# Walking Through a Minibinder Redesign against a BON Domain-Containing Protein

The target is a bacterial BON domain-containing protein, and the sequence shown may be only one domain of it. The binder is a 74-residue minibinder built from four helices.

Target sequence: MSDEFSRYETNRRVKQILVSRNVDMTKINYSCVNKTIHFYGSLSKLSQEDLSLPNIEALVSELMNLPHVSNIQFDLDNWFISAEPGDVSITRVGGKSIDKHQGKKDQSE

Starting binder sequence: MSNRRLERYRERIREIDKNPRKVYRIGKEIVELIIERGGAKEILEELLKELYSYNSNYDQFIVLVEEALEKLSQ

This is the structural model for those sequences.
Amino acid sequence: MSDEFSRYETNRRVKQILVSRNVDMTKINYSCVNKTIHFYGSLSKLSQEDLSLPNIEALVSELMNLPHVSNIQFDLDNWFISAEPGDVSITRVGGKSIDKHQGKKDQSE
Amino acid sequence: MSNRRLERYRERIREIDKNPRKVYRIGKEIVELIIERGGAKEILEELLKELYSYNSNYDQFIVLVEEALEKLSQ
């Protein structure tokens, strides 16, 4: 009885973290195997706004604090994230500026 | 004959292999369809046993099925 924590319980906790931050669960997948969480797809909010860098940093910090997790790997379409203890690097793929000017919709349609 | 109840979902489930990003949407749709049918608990239990043999891309689907089974046992 050396396994007190099923990998599916870790998957549930990851889901809780993502949902609590309004992440669109239909655009991302992940799994927890061998103490590694592996994300792929896109990390987006339900509101279609981009997550801010502080929000992503906080999300990564919560994930790194999960029990029985020693490694987190991100393979996302919209962010480059490298997560190591004490060293988290976050860069937007493509260099596209998140800019409130584009949030103003053209209403002439 | 009883195996046919899962067979109707297998084409939809196999779409996850081709695009694992869809696992949450497809899994949620399938669970919702099963809950509306008679014998939902037995169908979900059979599905869960099958999903355990699948690769880790299906882990979110397993979570959705387990959550549904918990609700049905209340």

Every structure and every binding outcome described here comes from computation; none has been measured at the bench.

The target's site combines a helical face (R7, Y8, N11, R12 and K15), a short stretch at M25, T26 and K27, and strand residues I28, N29, Y30, S31, V33 and Y40, with G41 in a loop beside them. It offers two kinds of surface: a basic patch formed by R7, R12 and K15, and a more mixed area where nonpolar and aromatic side chains sit among polar groups.

The starting binder meets this site mainly with helices 2 and 4. On helix 2, the backbone of P20 hydrogen-bonds to target N29, R21 lies against Y40 and G41 and pairs with D77, and Y24 rests on M25. On helix 4, D59 pairs with R7, E66 and E70 with R12, and E67 with K15, while Q60 and N57 hydrogen-bond around the strands. I62 and V63 add nonpolar contact with Y8 and R12. From helix 3, Y52 reaches Y8.

Each trial below changes one or two binder residues in the baseline, the best design so far. A mutation is carried forward only when its trial is predicted to beat that baseline.

## Trial 1: R21M/Y52M

Both mutations put methionine at the interface. On helix 2, R21 touches target Y40 and G41 and forms a salt bridge with D77. On helix 3, Y52 packs against Y8.

Versus the baseline, R21M/Y52M is predicted to bind better, so both mutations are carried forward. M21 now covers K27, I28, Y40 and G41, giving up the salt bridge for broader contact. M52 shifts to E4, and E66 trades its salt bridge with R12 for contact with Y8. A flexible, nonpolar side chain plausibly suits the surface around I28 and Y40, but the two mutations can't be credited separately.

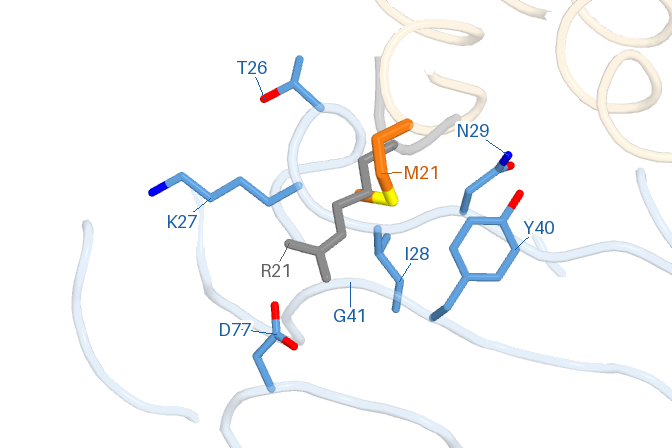
Close-up of R21M near target residues K27, I28, Y40, G41 and D77, with the old side chain in gray, the new one in orange and the target's residues in blue. Throughout, dashed lines are the polar contacts of just the one model drawn; only those that persist from model to model count as bonds in the text.

## Trial 2: I43T/E66M

I43, on helix 3, has no steady contact with the target. E66, on helix 4, hydrogen-bonds to target Y8 and packs against it.

For the binder carrying I43T/E66M, association with the target is predicted to be strongly disfavored relative to the baseline, which stays as it was. The model gives no trustworthy placement for the variant, so there are no new contacts to interpret. I43T swaps a nonpolar side chain for a smaller, more polar one, which might disturb the binder itself, but this pair alone can't show which mutation is responsible.

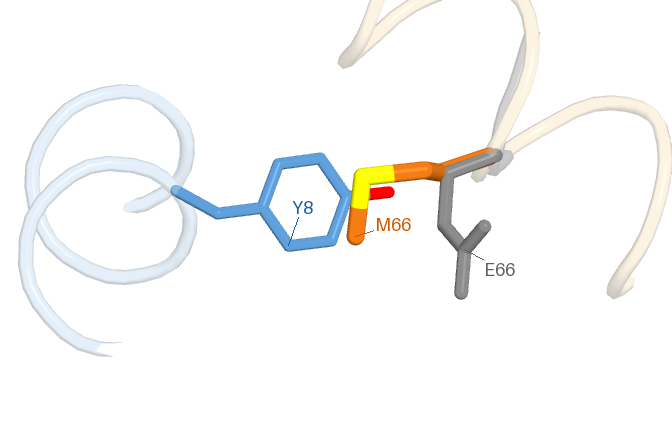
Close-up of E66M beside target Y8, with the variant laid onto the baseline's pose.

## Trial 3: R5Y/E66M

E66M returns with a different partner. R5, on helix 1, has no steady target contact, while E66 still hydrogen-bonds to Y8 and packs against it.

Let's talk about R5Y/E66M: the pair is predicted to help binding to the target, and it becomes the new baseline. Y5 still makes no steady contact. M66 keeps its packing on Y8 without the hydrogen bond, and a nonpolar side chain against an aromatic ring is a sensible match. The gain belongs to the pair, though. The result also suggests that E66M need not be the culprit in trial 2, which turns suspicion toward I43T.

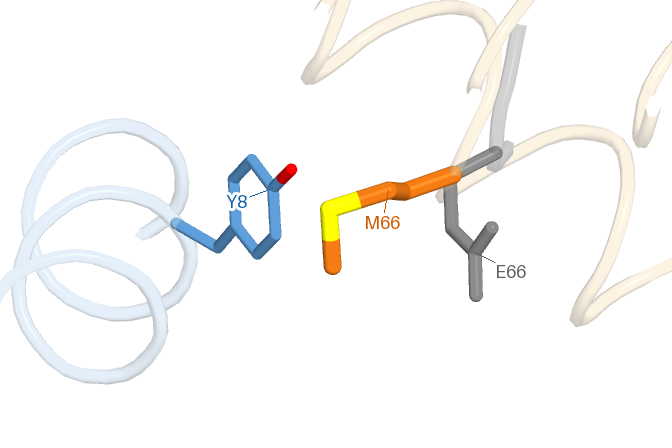
Close-up of E66M beside target Y8.

## Trial 4: M52F/D59Y

M52 packs on target E4 from helix 3. D59, on helix 4, forms a salt bridge with R7 and packs on R7 and S31. Both mutations bring in aromatic rings.

In the M52F/D59Y variant, recognition of the target is predicted to be far poorer than in the baseline, so neither mutation is kept. F52 makes only slight contact with E4. Y59 hydrogen-bonds to R7 and packs on R7 and N11, so contact there survives but the negative charge does not. Losing that charge beside an arginine is a likely part of the problem, though the share due to M52F is unknown.

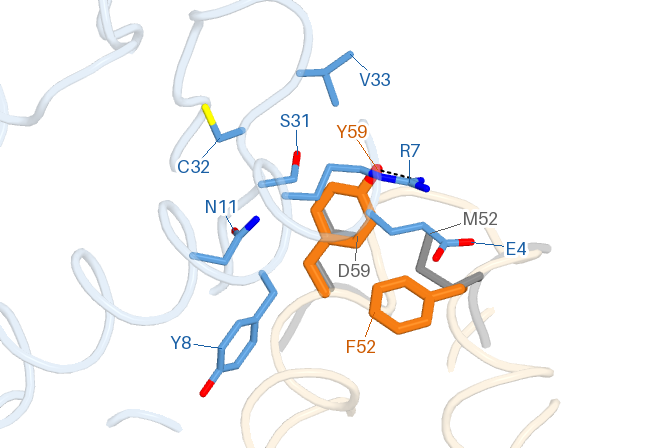
Close-up of M52F and D59Y near target residues E4, R7, Y8, N11 and S31.

## Trial 5: E32I/M66E

E32, on helix 2, has no steady target contact. M66 packs on target Y8, and M66E restores the glutamate that stood there before trial 3.

Versus the baseline, E32I/M66E is predicted to bind far worse, and the baseline stands. No reliable pose emerges, so the fate of the Y8 contact can't be read. Glutamate gives up nonpolar character against Y8, yet an earlier baseline carried it at this position. That makes M66E alone an uncertain explanation for so large a drop, and the role of E32I remains open.

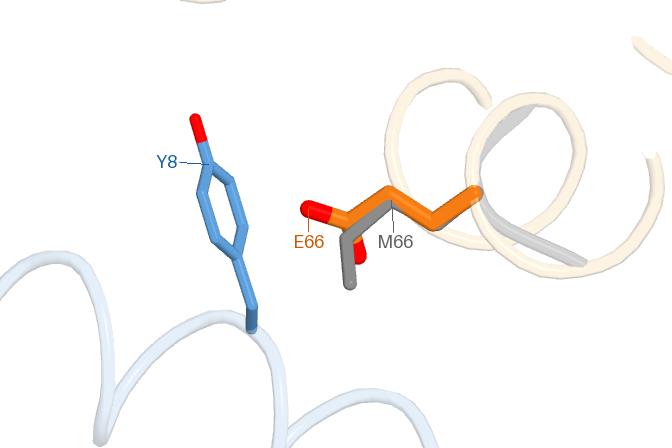
Close-up of M66E beside target Y8, with the variant laid onto the baseline's pose.

## Trial 6: D59N

This single mutation tests D59 by itself. The aspartate pairs with target R7 and packs on R7 and S31; asparagine is close in size but carries no charge.

For the binder carrying D59N, association with the target is predicted to be strongly disfavored relative to the baseline, which is retained. The model can't place the variant with confidence. Since size barely changes, the missing negative charge opposite R7 is the natural inference, and here no second mutation clouds the picture.

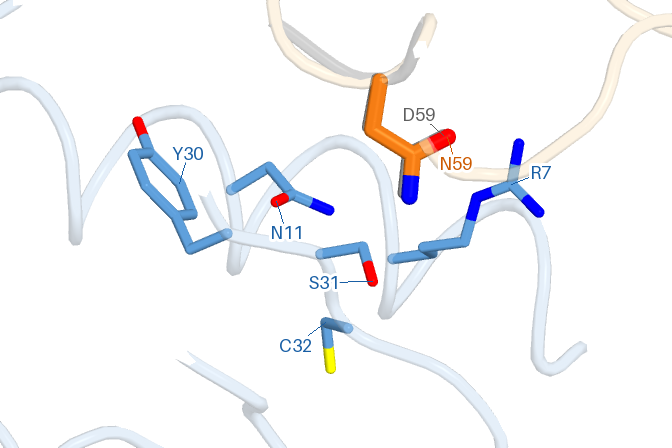
Close-up of D59N near target residues R7, N11, Y30 and S31, with the variant laid onto the baseline's pose.

## Trial 7: M21N

Another single mutation, this time on helix 2. M21 spreads over target K27, I28, Y40 and G41, and asparagine replaces it with a shorter, polar side chain.

Let's talk about M21N: it is predicted to hurt binding to the target badly, and M21 stays. The variant yields no dependable pose. The likely reason is the loss of nonpolar reach over I28 and Y40, which a polar amide can't replace well.

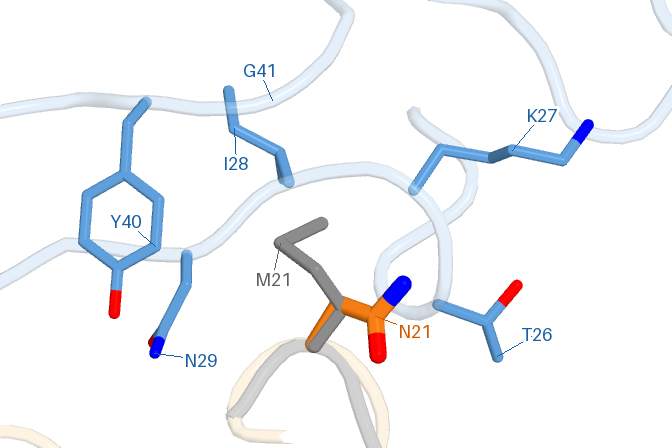
Close-up of M21N near target residues K27, I28, Y40 and G41, with the variant laid onto the baseline's pose.

## Trial 8: D59R/E67Y

Two acids on helix 4 change together. D59 pairs with target R7 and also packs on S31; E67 pairs with K15. D59R reverses a charge, and E67Y removes one.

In the D59R/E67Y variant, recognition of the target is predicted to be far poorer than in the baseline, which is unchanged. No credible pose is found. Arginine facing R7 should bring repulsion where there was attraction, and tyrosine can't form E67's salt bridge. Both changes weaken the charge match with the basic patch, but their effects can't be separated.

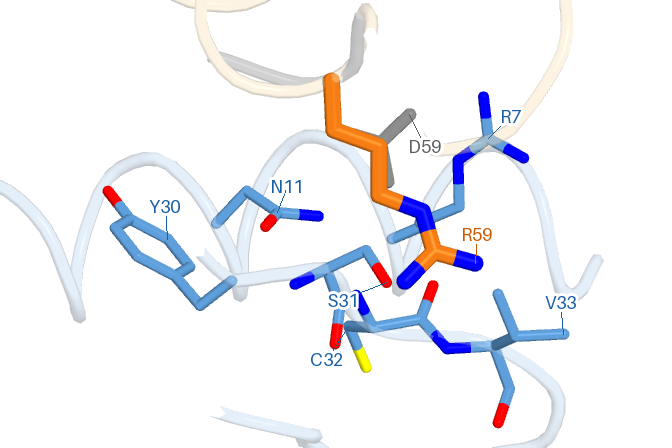
Close-up of D59R near target residues R7, N11, Y30 and S31, with the variant laid onto the baseline's pose.

## Trial 9: Y24W/N57F

Y24 packs on target M25 from helix 2, and N57 hydrogen-bonds to Y40 from helix 4. Y24W enlarges one aromatic side chain, while N57F replaces a polar side chain with a nonpolar ring.

Versus the baseline, Y24W/N57F is predicted to bind far worse, so both original residues remain. The prediction doesn't settle on a pose. Phenylalanine can't make N57's side-chain hydrogen bond, and the bulkier tryptophan may fit poorly, but the pair doesn't reveal which matters more.

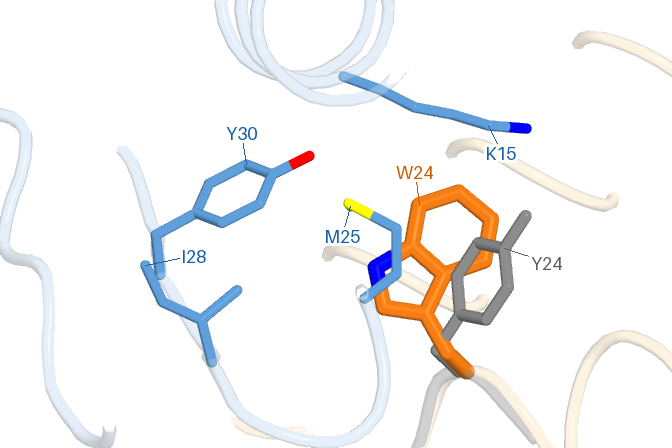
Close-up of Y24W near target residues K15, M25, I28 and Y30, with the variant laid onto the baseline's pose.

## Trial 10: Q60V/M66I

Q60 hydrogen-bonds to target N29 and packs on Y30, while M66 packs on Y8. Both mutations introduce branched, nonpolar side chains on helix 4.

For the binder carrying Q60V/M66I, association with the target is predicted to be strongly disfavored relative to the baseline, and neither mutation is adopted. The interface can't be modelled with confidence. Valine can't hydrogen-bond to N29 through its side chain, a plausible cost. Isoleucine stays nonpolar but is less flexible than methionine, and its separate effect is unknown.

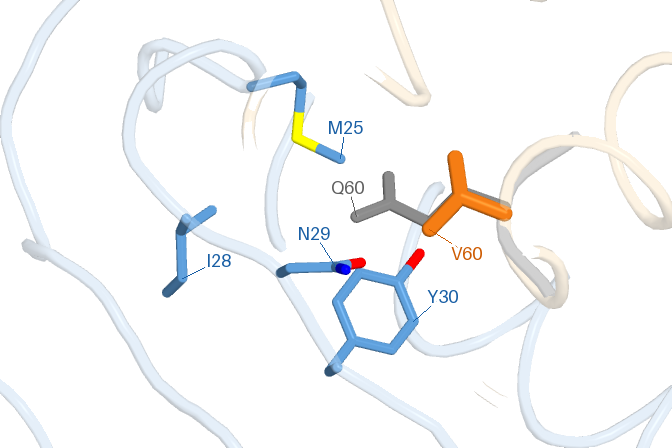
Close-up of Q60V near target residues M25, I28, N29 and Y30, with the variant laid onto the baseline's pose.

## Trial 11: Q60E/E70D

Q60 again hydrogen-bonds to target N29 and packs on Y30. E70, farther along helix 4, pairs with R12. Q60E adds a negative charge; E70D keeps the charge on a shorter side chain.

Let's talk about Q60E/E70D: the pair is predicted to hurt binding to the target severely, and the baseline holds. No trustworthy contacts come out of the model. Glutamate may be a poor stand-in for a neutral amide at N29, and aspartate may not reach R12 as well, but neither idea is isolated here.

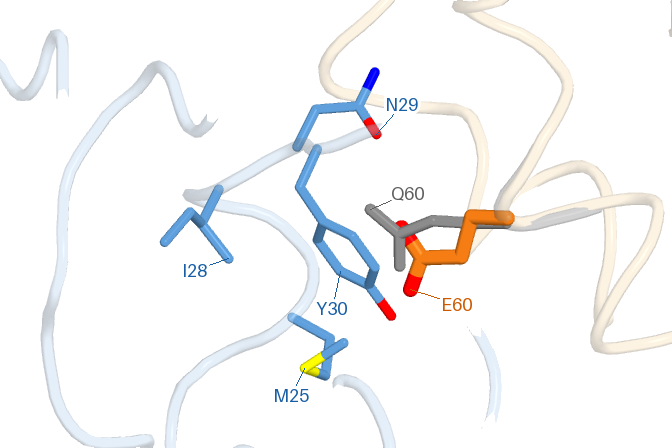
Close-up of Q60E near target residues M25, I28, N29 and Y30, with the variant laid onto the baseline's pose.

## Trial 12: Y24D/M52F

Y24 packs on target M25, and M52 packs on E4. Y24D replaces an aromatic ring with a small, charged side chain, and M52F appears again with a new partner.

In the Y24D/M52F variant, recognition of the target is predicted to be far poorer than in the baseline, which carries on unchanged. Its pose is too uncertain to interpret. Aspartate is a weak match for nonpolar M25, a reasonable suspect, but M52F has again come with a second mutation and can't be judged alone.

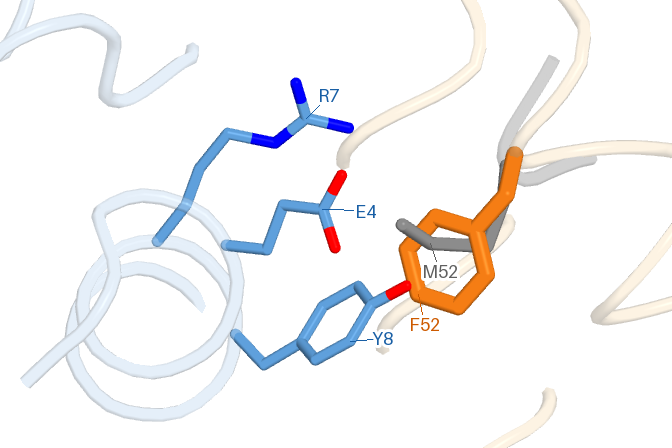
Close-up of M52F near target residues E4, R7 and Y8, with the variant laid onto the baseline's pose.

## Trial 13: Q60E/K71E

Q60E comes back, now beside K71E. Q60 hydrogen-bonds to target N29 and packs on Y30, whereas K71, near the end of helix 4, has no steady target contact.

Versus the baseline, Q60E/K71E is predicted to bind far worse, and both mutations are dropped. The binder moves to a different pose, in which E60 forms a salt bridge with R12 and hydrogen-bonds to Q16, while E71 still touches nothing steadily. The new acid may favor basic R12 over its old neighbors, so a fresh salt bridge does not guarantee a better interface.

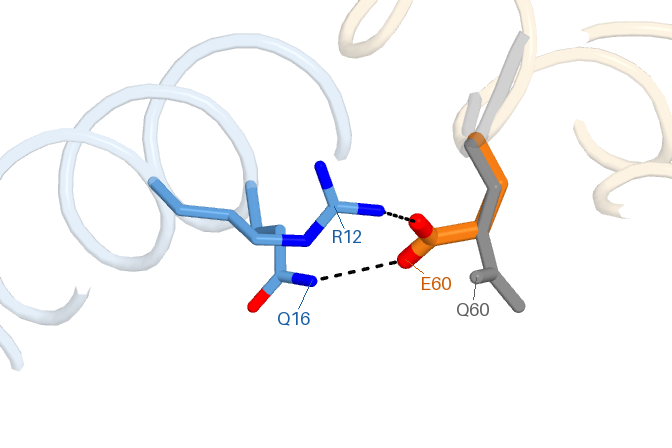
Close-up of Q60E near target residues R12 and Q16, with the baseline binder laid onto the variant's pose.

## Trial 14: M21S/N57E

M21 covers target K27, I28, Y40 and G41, and N57 hydrogen-bonds to Y40. M21S shortens a nonpolar side chain into a small polar one; N57E exchanges a neutral amide for an acid.

For the binder carrying M21S/N57E, association with the target is predicted to be strongly disfavored relative to the baseline, which keeps both original residues. The pose changes, and neither S21 nor E57 has a steady contact. Losing nonpolar cover at position 21 fits the M21N result, though N57E may contribute as well.

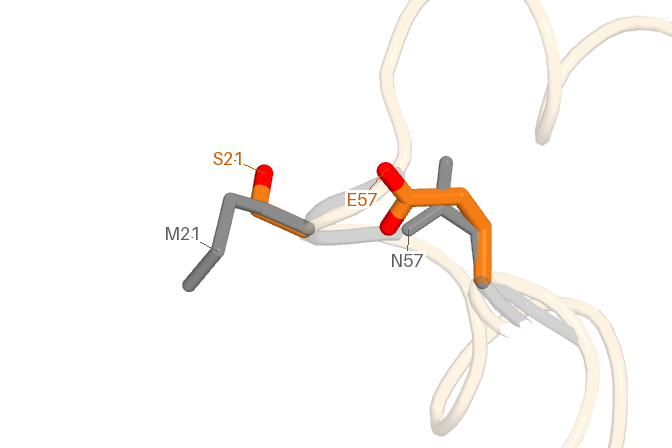
Close-up of M21S and N57E, with the baseline binder laid onto the variant's pose and no target residue close enough to be drawn.

## Trial 15: S53K

S53 is on helix 3 and has no steady contact with the target. This single mutation replaces a small polar side chain with a long, positively charged one.

Let's talk about S53K: it is predicted to help binding to the target, and it joins the baseline. K53 itself still makes no steady contact. Elsewhere, D59 gains packing on Y8 while M52 loses its contact with E4. These shifts don't clearly explain the improvement; an indirect effect on the binder is possible, but the contacts don't show one.

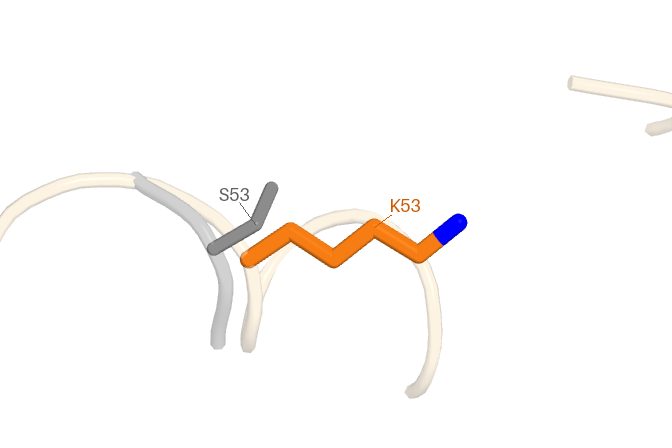
Close-up of S53K, with no target residue close enough to be drawn.

## Trial 16: G39K

G39 sits in a loop of the binder, without steady target contact. Lysine adds a long, charged side chain there.

In the G39K variant, recognition of the target is predicted to be far poorer than in the baseline, so the glycine stays. No pose can be relied on. Glycine allows backbone shapes that other residues resist, so the loop itself may suffer, but the contacts can't confirm that.

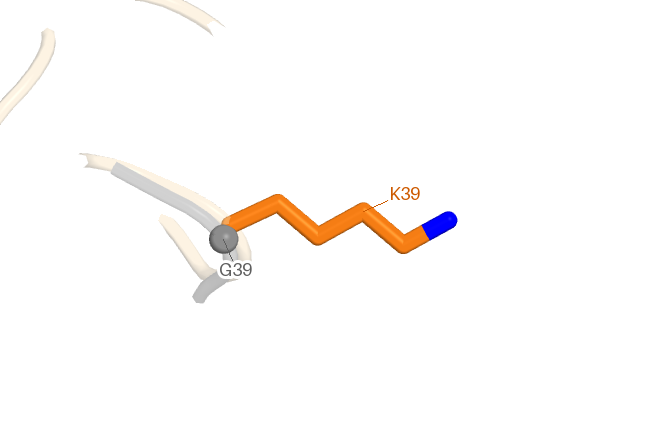
Close-up of G39K, with the variant laid onto the baseline's pose and no target residue close enough to be drawn.

## Trial 17: Y24K/S56Y

Y24 packs on target M25. S56, on helix 4, lies close to R7, S31 and V33 but makes only slight contact. Y24K replaces a ring with a charged chain, and S56Y puts a large ring in place of a small side chain.

Versus the baseline, Y24K/S56Y is predicted to bind far worse, and the baseline remains. The variant has no dependable pose. Crowding by Y56 is one plausible cause and the loss of aromatic contact at M25 another; the pair leaves them tangled.

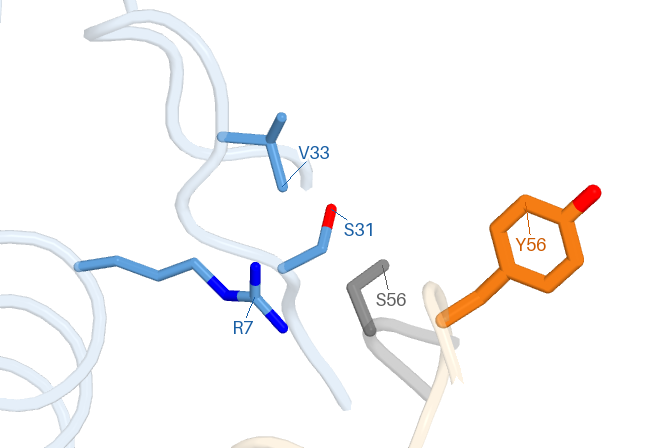
Close-up of S56Y near target residues R7, S31 and V33, with the variant laid onto the baseline's pose.

## Trial 18: I16V

I16, on helix 1, has no steady target contact. Valine is also nonpolar, just slightly smaller.

For the binder carrying I16V, association with the target is predicted to be strongly disfavored relative to the baseline, and I16 is kept. The model offers no confident placement. Nothing in the contacts explains so large an effect from so modest a change; a subtle loss of packing within the binder is only a possibility.

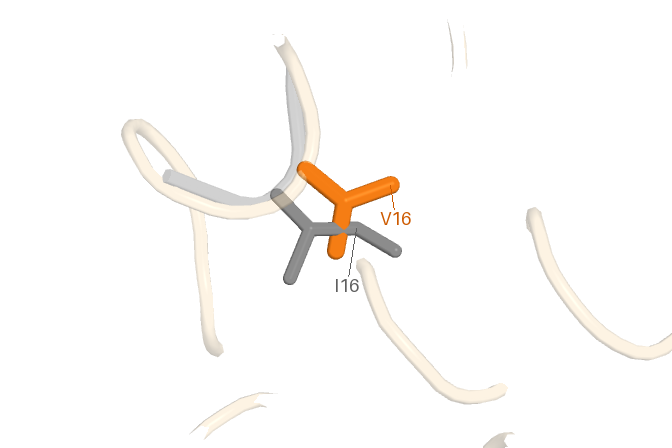
Close-up of I16V, with the variant laid onto the baseline's pose and no target residue close enough to be drawn.

## Trial 19: S56T/E70D

S56 makes slight contact with target R7, S31 and V33, and E70 forms a salt bridge with R12. S56T adds a little bulk, and E70D again shortens an acid.

Let's talk about S56T/E70D: the pair is predicted to hurt binding to the target greatly, and neither mutation is accepted. T56 grazes Y30 and S31, while D70 only brushes Y8 and R12, without the salt bridge. The shorter acid's weaker hold on R12 is a plausible cause, but S56T isn't ruled out.

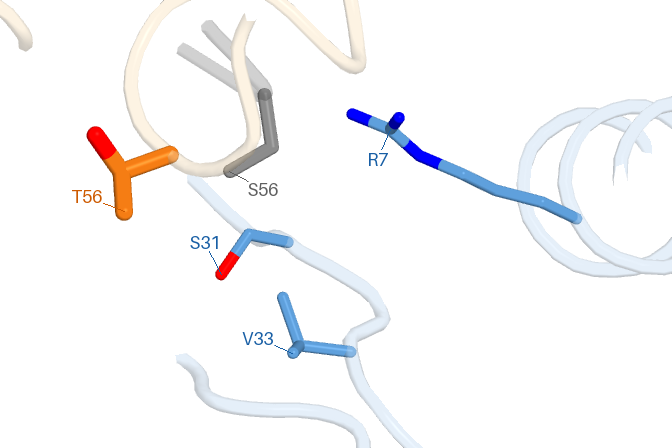
Close-up of S56T near target residues R7, S31 and V33.

## The final design

The best design overall is the baseline left by trial 15. It carries R5Y, R21M, Y52M, S53K and E66M, and is predicted to bind far better than the starting binder.

Final binder sequence: MSNRYLERYRERIREIDKNPMKVYRIGKEIVELIIERGGAKEILEELLKELMKYNSNYDQFIVLVMEALEKLSQ

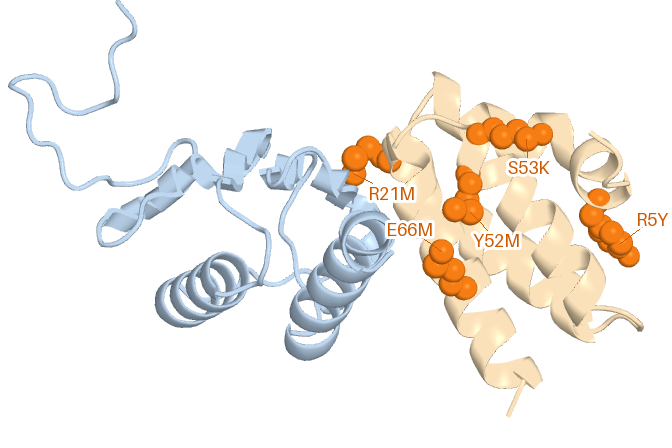
The whole final complex, with the target in pale blue, the binder in pale orange and the side chains that differ from the start shown as orange spheres.

## What this target wants from a binder

The predictions favor a binder that treats the site's two surfaces differently. Against the basic patch, helix 4 needs acids: D59 for R7, E67 for R12 and K15, and E70 for R12. D59 has the clearest support, because removing its charge alone is predicted to be very harmful. The evidence for E67 and for the length of E70 comes only from paired mutations.

Near K27, I28, Y40 and G41, position 21 favors a long, nonpolar side chain. Methionine works in the final model, asparagine fails on its own, and serine fails alongside N57E. Around Y8, the final design uses M52 and M66 together with I62 and V63. Methionine at 66 arrived in a favorable pair, but glutamate was also workable there earlier, so it is a preference rather than a rule.

Between these areas, the models favor keeping Y24 on M25, N57 hydrogen-bonded to Y40, and Q60 hydrogen-bonded to N29 and Y30. P20 adds a backbone hydrogen bond to N29. Every replacement tried at 24, 57 or 60 is predicted to do badly, always with a partner mutation, so these lessons are firm in direction but not in cause. The same caution applies to keeping position 56 small.

What to avoid, then, is losing the charge opposite R7, putting a short polar side chain at position 21, or assuming that any new salt bridge will help. Residues away from the interface deserve equal care: I16V and G39K are each predicted to be very damaging without a steady target contact at stake, while S53K is predicted to help in the same circumstances. The contacts alone do not explain why.